The target is a CENP-V/GFA domain-containing protein from Devosiaceae, possibly just one domain of it.

Target sequence: MPTLSLDETANCACGAVSLRIEGPVLSMLVCSCLDCRKATGTGHSAVILMSTDAVEISGDVKGHTRKAASGSEITRNFCPECGTPLFARTARAPLLALIPAGLFDNPDWFAPRQAIFSRTHLQWDTLNEALPQYDTYRDTGGF

Starting minibinder: DEFQRQALRMFVEMTKKGVSPEEAKRRFKKALREYLKEHPGANVEDMKFILSILLNRIEYNANN

Predicted starting complex, target first:
Amino acid sequence: MPTLSLDETANCACGAVSLRIEGPVLSMLVCSCLDCRKATGTGHSAVILMSTDAVEISGDVKGHTRKAASGSEITRNFCPECGTPLFARTARAPLLALIPAGLFDNPDWFAPRQAIFSRTHLQWDTLNEALPQYDTYRDTGGF
Amino acid sequence: DEFQRQALRMFVEMTKKGVSPEEAKRRFKKALREYLKEHPGANVEDMKFILSILLNRIEYNANN
């Protein structure tokens, strides 16, 4: 199967910020860690991972940096006018951008392969039971 | 980050050529070893992290 590549535009709710996404999707996942729950206001985040080179931003964004569950810093960027979350970056993988799947109008291509931080998963937050579940992070694949 | 750029370039090239997951893992392991020889103070766990993301994607594409 060919690698999924996107050629999409995503906008914040008010339209002041847009992201042009052009390139291969490196990963799709959901995360139930406490930081992701607070960042989204619900039970989990749902994100794609892209190279930062594949993401072009138009408009002004504001960032907030905090320590993620991994112990590494994460900066979450949002529209300062409407608050829409746009993308995050971690110090652990600075050339990757984490983009909410819900930022796209028609994310029919979103097919997460894993659920991370399942140990903090909330009982009321139904996830696809077929997803591979990990207590924290997926292991490094034998490297 | 120099290694992460190298890994991303390798990923793009191997994906275009349809390199098998087994060969991709071999090439990533070789790149990791060679980079550590030239940069002994590099953060090995962060390097393994990016490689695991890219290899997992290659494995998914090969199986789907």

All structures and binding effects here are predictions rather than measurements, and they may be mistaken.

Q: Is tighter or looser binding predicted after R to L at position 57 of the binder?

A: Looser. R57, in helix 3, lies against target V25 and L26 and hydrogen-bonds to the V25 backbone. Leucine cannot make that bond, which may be why no reliable binding mode emerges.

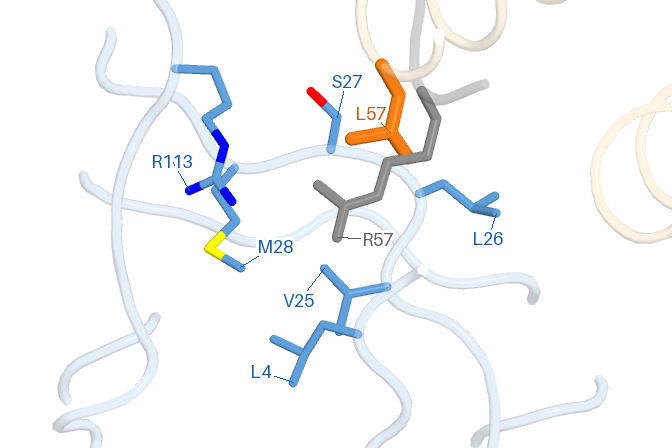
R to L at position 57 near target V25 and L26, with the old side chain gray, the new one orange and target residues blue. Throughout, dashed lines are the polar contacts of just the one model drawn; only those that persist from model to model count as bonds in the text.

Q: Is F to K at position 49 worth pursuing for binding?

A: No, it is predicted to bind worse. The helix 3 phenylalanine rests on target R92 and A93. Lysine trades that broad ring for a flexible, charged chain, and the binder's placement becomes uncertain.

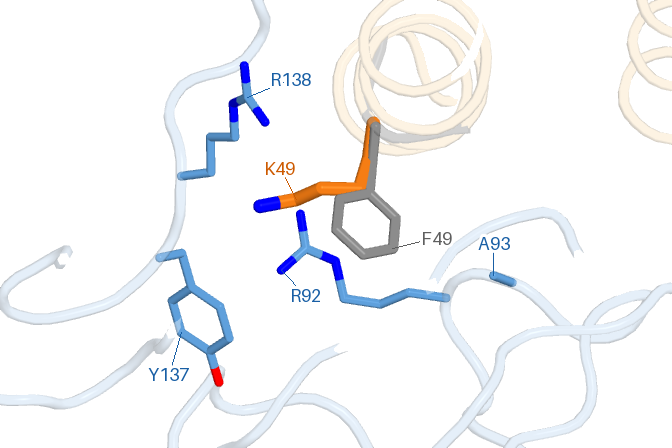
F to K at position 49, with target R92, A93 and Y137.

Q: Is R to A at position 5 likely to make the binder stickier?

A: No, predicted binding is about the same. R5, in helix 1, leans on target L95, while alanine only grazes it. That contact seems to matter little here, and the starting design remains the current lead.

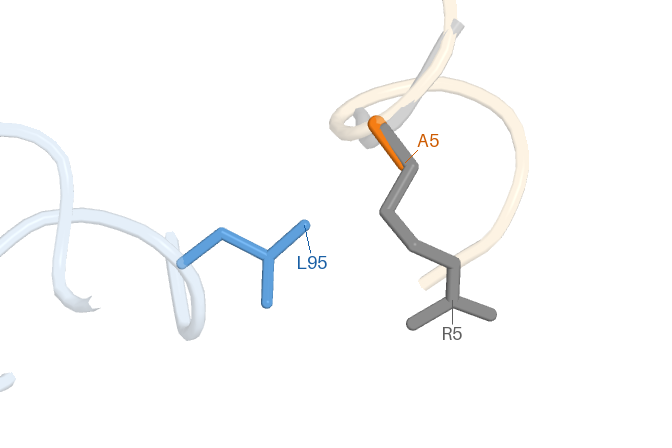
R to A at position 5, with target L95.

Q: Does F to I at position 11 bring about stronger binding than the current lead's?

A: No, modelled binding weakens, with no dependable pose. From helix 1, F11 covers target P24 and L26. Isoleucine is also hydrophobic but probably lacks the ring's reach.

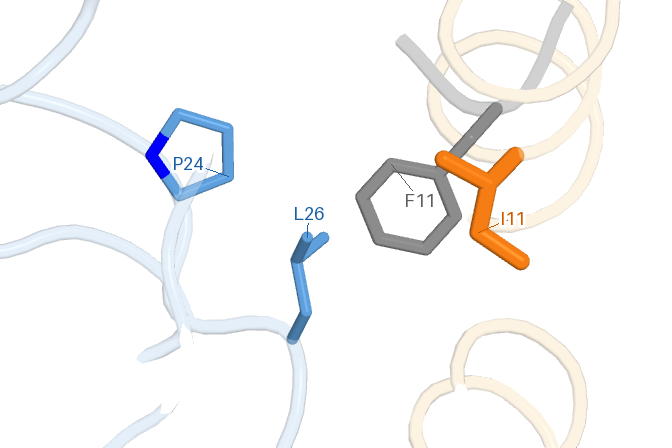
F to I at position 11, with target P24 and L26.

Q: Does L to Y at position 51 reduce the binder's predicted affinity?

A: Yes, it reduces it. L51, in helix 3, meets F143, the target's last residue. A larger, hydroxyl-tipped ring may crowd this spot, though the resulting pose is too uncertain to tell.

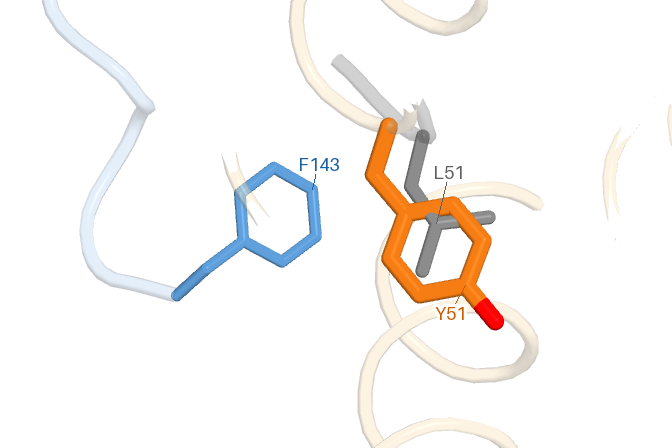
L to Y at position 51, with target F143.

Q: Does K to I at position 48 strengthen or weaken the modelled complex?

A: It weakens it, leaving no trustworthy arrangement. K48, in helix 3, runs along target T140 and F143 and hydrogen-bonds to the F143 backbone. Isoleucine has neither the length nor the amine, and either loss could matter.

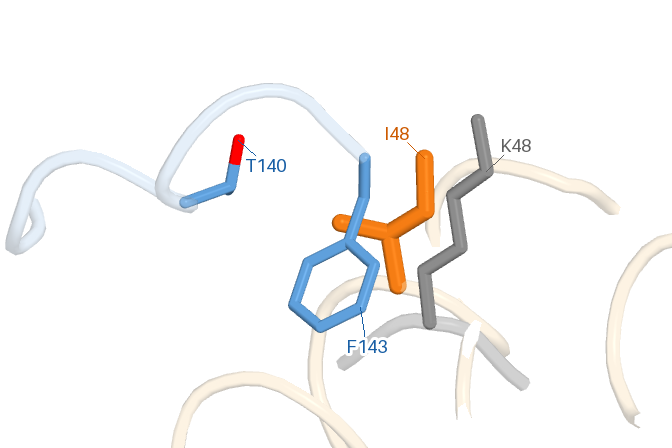
K to I at position 48, with target T140 and F143.

Q: Tighter or looser binding after F to E at position 49?

A: Looser, by prediction, and the binder finds no clear placement. Glutamate might in principle pair with target R92, yet both charges now fare worse than phenylalanine. The ring's contact with target R92 and A93 appears to be what counts.

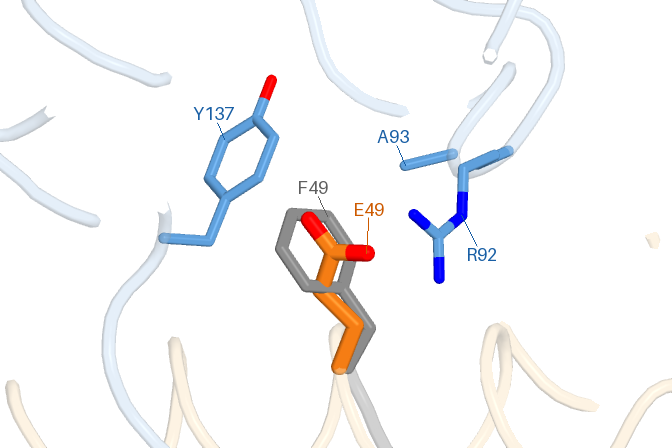
F to E at position 49, with target R92, A93 and Y137.

Q: Is the variant with Y to W at position 60 worth pursuing?

A: Yes, it is predicted to bind better and becomes the current lead. Tryptophan keeps this helix 3 position against target R113 and also reaches target M28. Its larger ring plausibly covers more surface, although binder N61 no longer nestles against target T3.

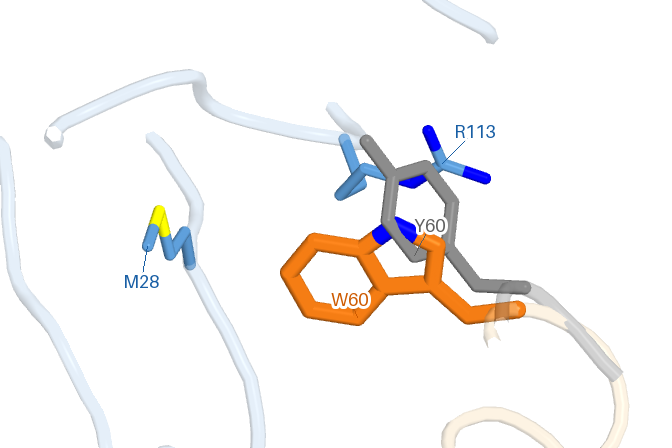
Y to W at position 60, with target M28 and R113.

Q: Is Q to E at position 4 likely to make the binder stickier?

A: Yes, it is predicted to be stickier, and the current lead now adds E4 to W60. Like glutamine, this helix 1 glutamate lies along target A93, P94 and L95 and hydrogen-bonds to the L95 backbone, but the bond to the target R92 backbone goes. The contacts alone don't explain the gain, though a carboxylate may better suit the loop's backbone NH groups.

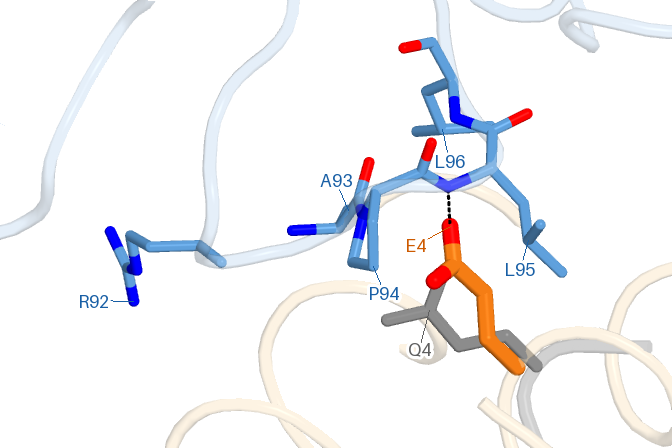
Q to E at position 4, with target R92 through L96.

Q: Do F to I at position 11 and N to V at position 64 together bring about stronger binding?

A: No, predicted binding weakens greatly, and no convincing pose remains. Binder F11 had contacted target L26, and N64, at the binder's tip, target M1. The substitution at 11 was already harmful alone, so valine's share is unknown.

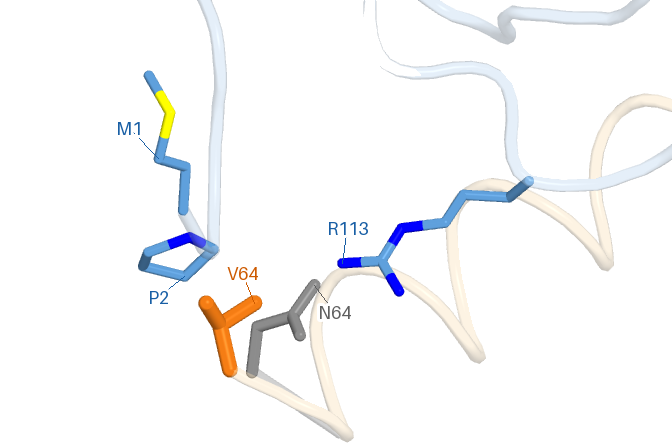
N to V at position 64, with target M1, P2 and R113.

Q: Does E to F at position 4 reduce the computed affinity?

A: Yes, it does. Phenylalanine touches target L95 but gives up the backbone hydrogen bond and the contacts with target A93 and P94. Binder L8, I53 and N61 lose contacts too, which a new salt bridge from binder R5 to target D53 apparently cannot offset.

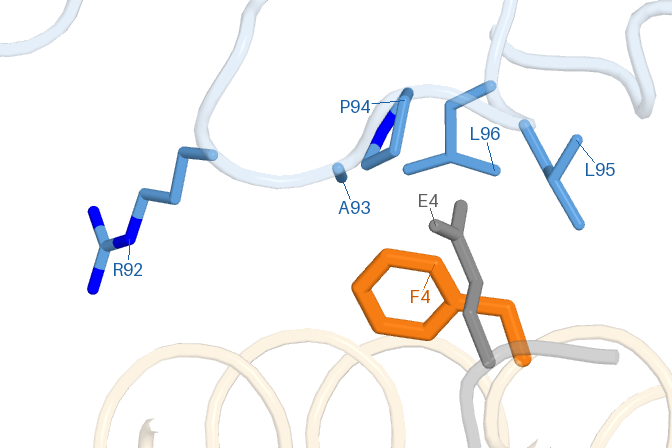
E to F at position 4, with target A93, P94 and L95.

Q: Does I to R at position 53 strengthen or weaken the complex?

A: It weakens the modelled complex severely, leaving the pose unresolved. I53, in helix 3, sits against target L49, where a long, charged side chain is probably hard to bury.

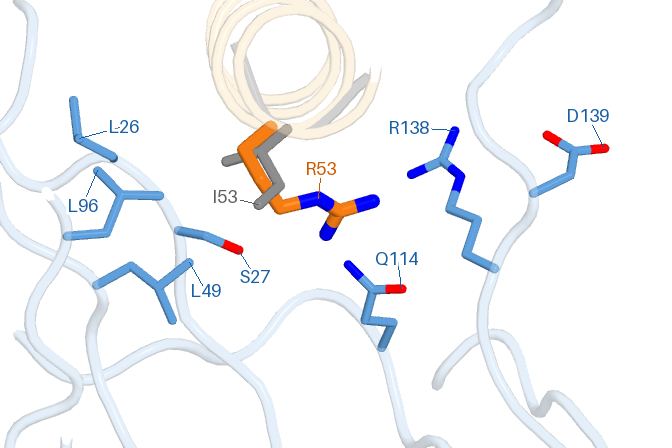
I to R at position 53, with target L26, L49 and L96.

Q: Is binding expected to be tighter or looser after N to F at position 61?

A: Much looser. Late in helix 3, N61 hydrogen-bonds to target T3. Phenylalanine instead spreads over target M1, P2 and T3, while binder T15 loses target T3 and binder W60 loses target M28. The bulky ring may disturb the fit around the target's N-terminus.

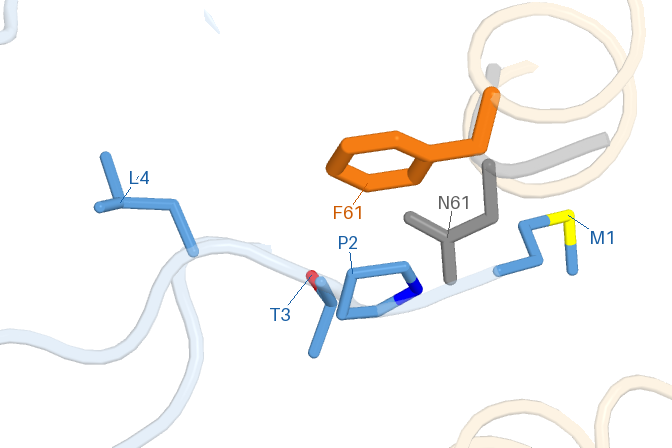
N to F at position 61, with target M1, P2 and T3.

Q: Is E to P at position 4 worth pursuing for binding?

A: No, it is predicted to bind far worse. Proline retains only the contact with target L95, without the hydrogen bond, and binder W60 leaves target M28. Binder R5 gains target D53 and binder L8 gains target L26, but these seem a poor exchange for glutamate's hold on the loop.

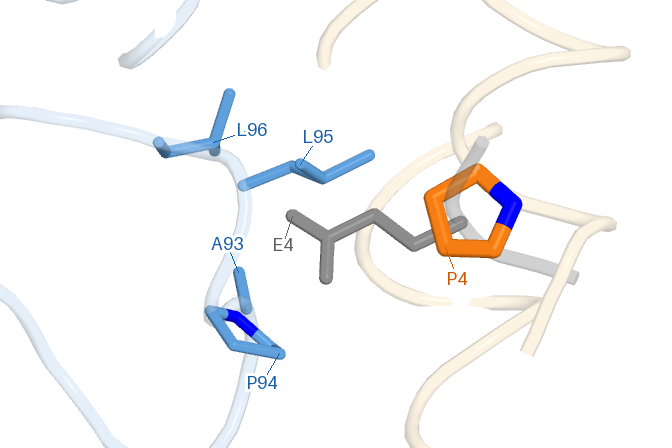
E to P at position 4, with target A93 through L96.

Q: Are L to K at position 32 and R to S at position 57 together likely to make the binder stickier?

A: Yes, the prediction is stickier, and both join the current lead. In helix 2, K32 just brushes target F143, where leucine had no steady target contact. S57 hydrogen-bonds to the backbone of target L26 rather than V25, and binder N56 gains a hydrogen bond to target Q114. The salt bridge from binder D46 to target R92 is lost, as are contacts from binder T15 and W60. Serine preserves a backbone bond that leucine at 57 could not make, which may help, but neither substitution can be credited alone.

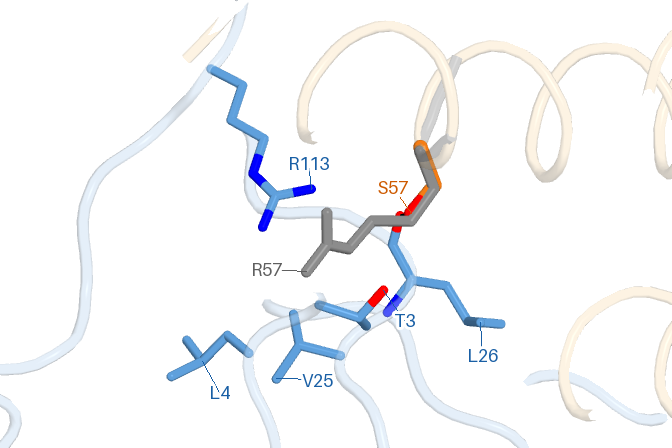
R to S at position 57, with target V25 and L26.

Q: Does E to K at position 4 bring about stronger binding than the current lead's?

A: No, computed binding weakens sharply. Glutamate now hydrogen-bonds to the backbone of both target L95 and L96. Lysine keeps only the L95 bond and drops target A93 and P94. Binder R5 and L8 also leave this stretch, as binder L8 and F11 pick up target L26 and T3, respectively. Charge reversal seems to unseat helix 1.

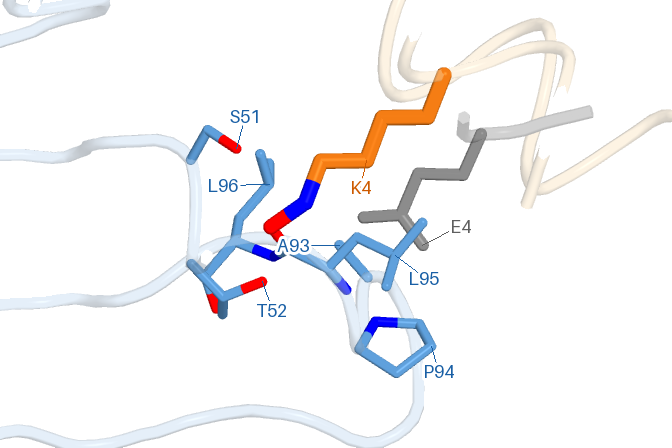
E to K at position 4, with target A93 through L96.

Q: Does R to H at position 5 reduce the binder's affinity?

A: Yes, the predicted affinity falls. Both side chains rest on target L95, and alanine was tolerated here in the starting design, so the contacts leave this result unexplained.

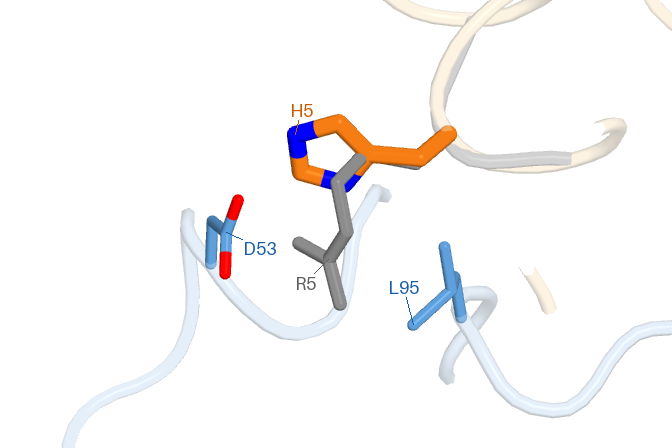
R to H at position 5, with target D53 and L95.

Q: Does L to I at position 8 strengthen or weaken the complex?

A: It strengthens the modelled complex and joins the current lead. This helix 1 residue moves from target L95 and L96 to target L26. Binder V12 gains target P24, and binder K25 and K32 settle against target G142 and F143, respectively, although binder N61 loses its hydrogen bond to target T3. Branching closer to the backbone may let the helices seat better.

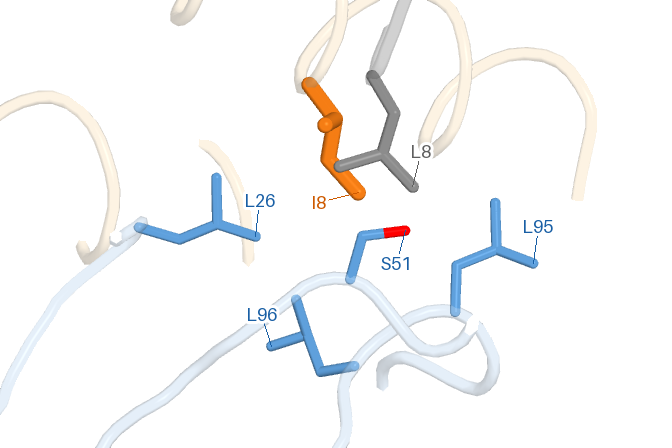
L to I at position 8, with target L26, L95 and L96.

Q: Tighter or looser binding after L to Q at position 51 and I to S at position 53?

A: Far looser in the prediction, with no credible pose. Both substitutions put polar groups at hydrophobic contacts, with target F143 and L49 respectively. That probably explains the loss, though their shares cannot be separated.

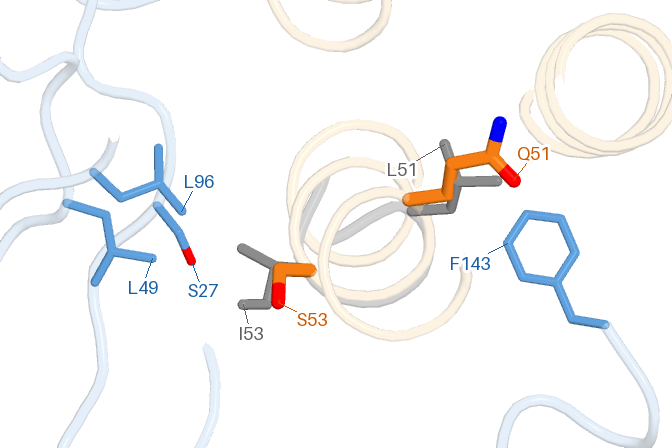
L to Q at position 51 and I to S at position 53, with target L49 and F143.

The best design overall carries E4, I8, K32, S57 and W60. It is predicted to bind far better than the start, with a confidently modelled interface.

Final sequence: DEFERQAIRMFVEMTKKGVSPEEAKRRFKKAKREYLKEHPGANVEDMKFILSILLNSIEWNANN

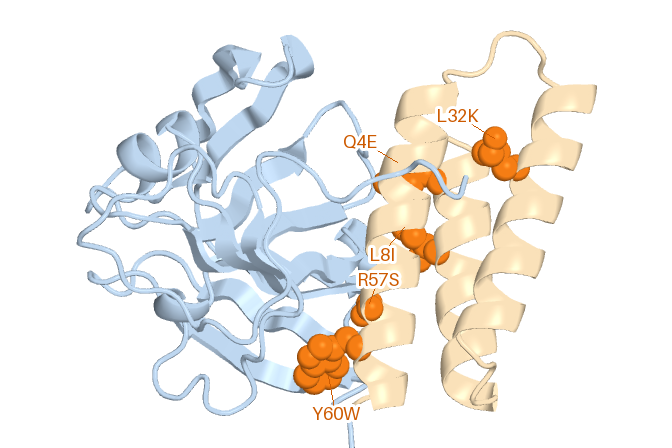
The final complex, with the target pale blue, the binder pale orange and side chains that differ from the start as orange spheres.

Against this target, the predictions favor a hydrophobic center: binder I8, F11 and L54 on target L26, binder I53 on target L49, and an aromatic ring at binder position 49 against target R92 and A93. Target F143 is surrounded by binder F28, L51 and L55 and several lysines, of which K48 fares better than isoleucine.

Around that center, they favor glutamate at binder position 4 for the backbone of target L95 and L96, a hydrogen-bonding side chain at 57 for the backbone of target V25 or L26, and tryptophan at 60 against target R113. They disfavor charge at binder positions 49 and 53, bulky rings at 51 and 61, isoleucine at 11, leucine at 57, histidine at 5, and phenylalanine, proline or lysine at 4.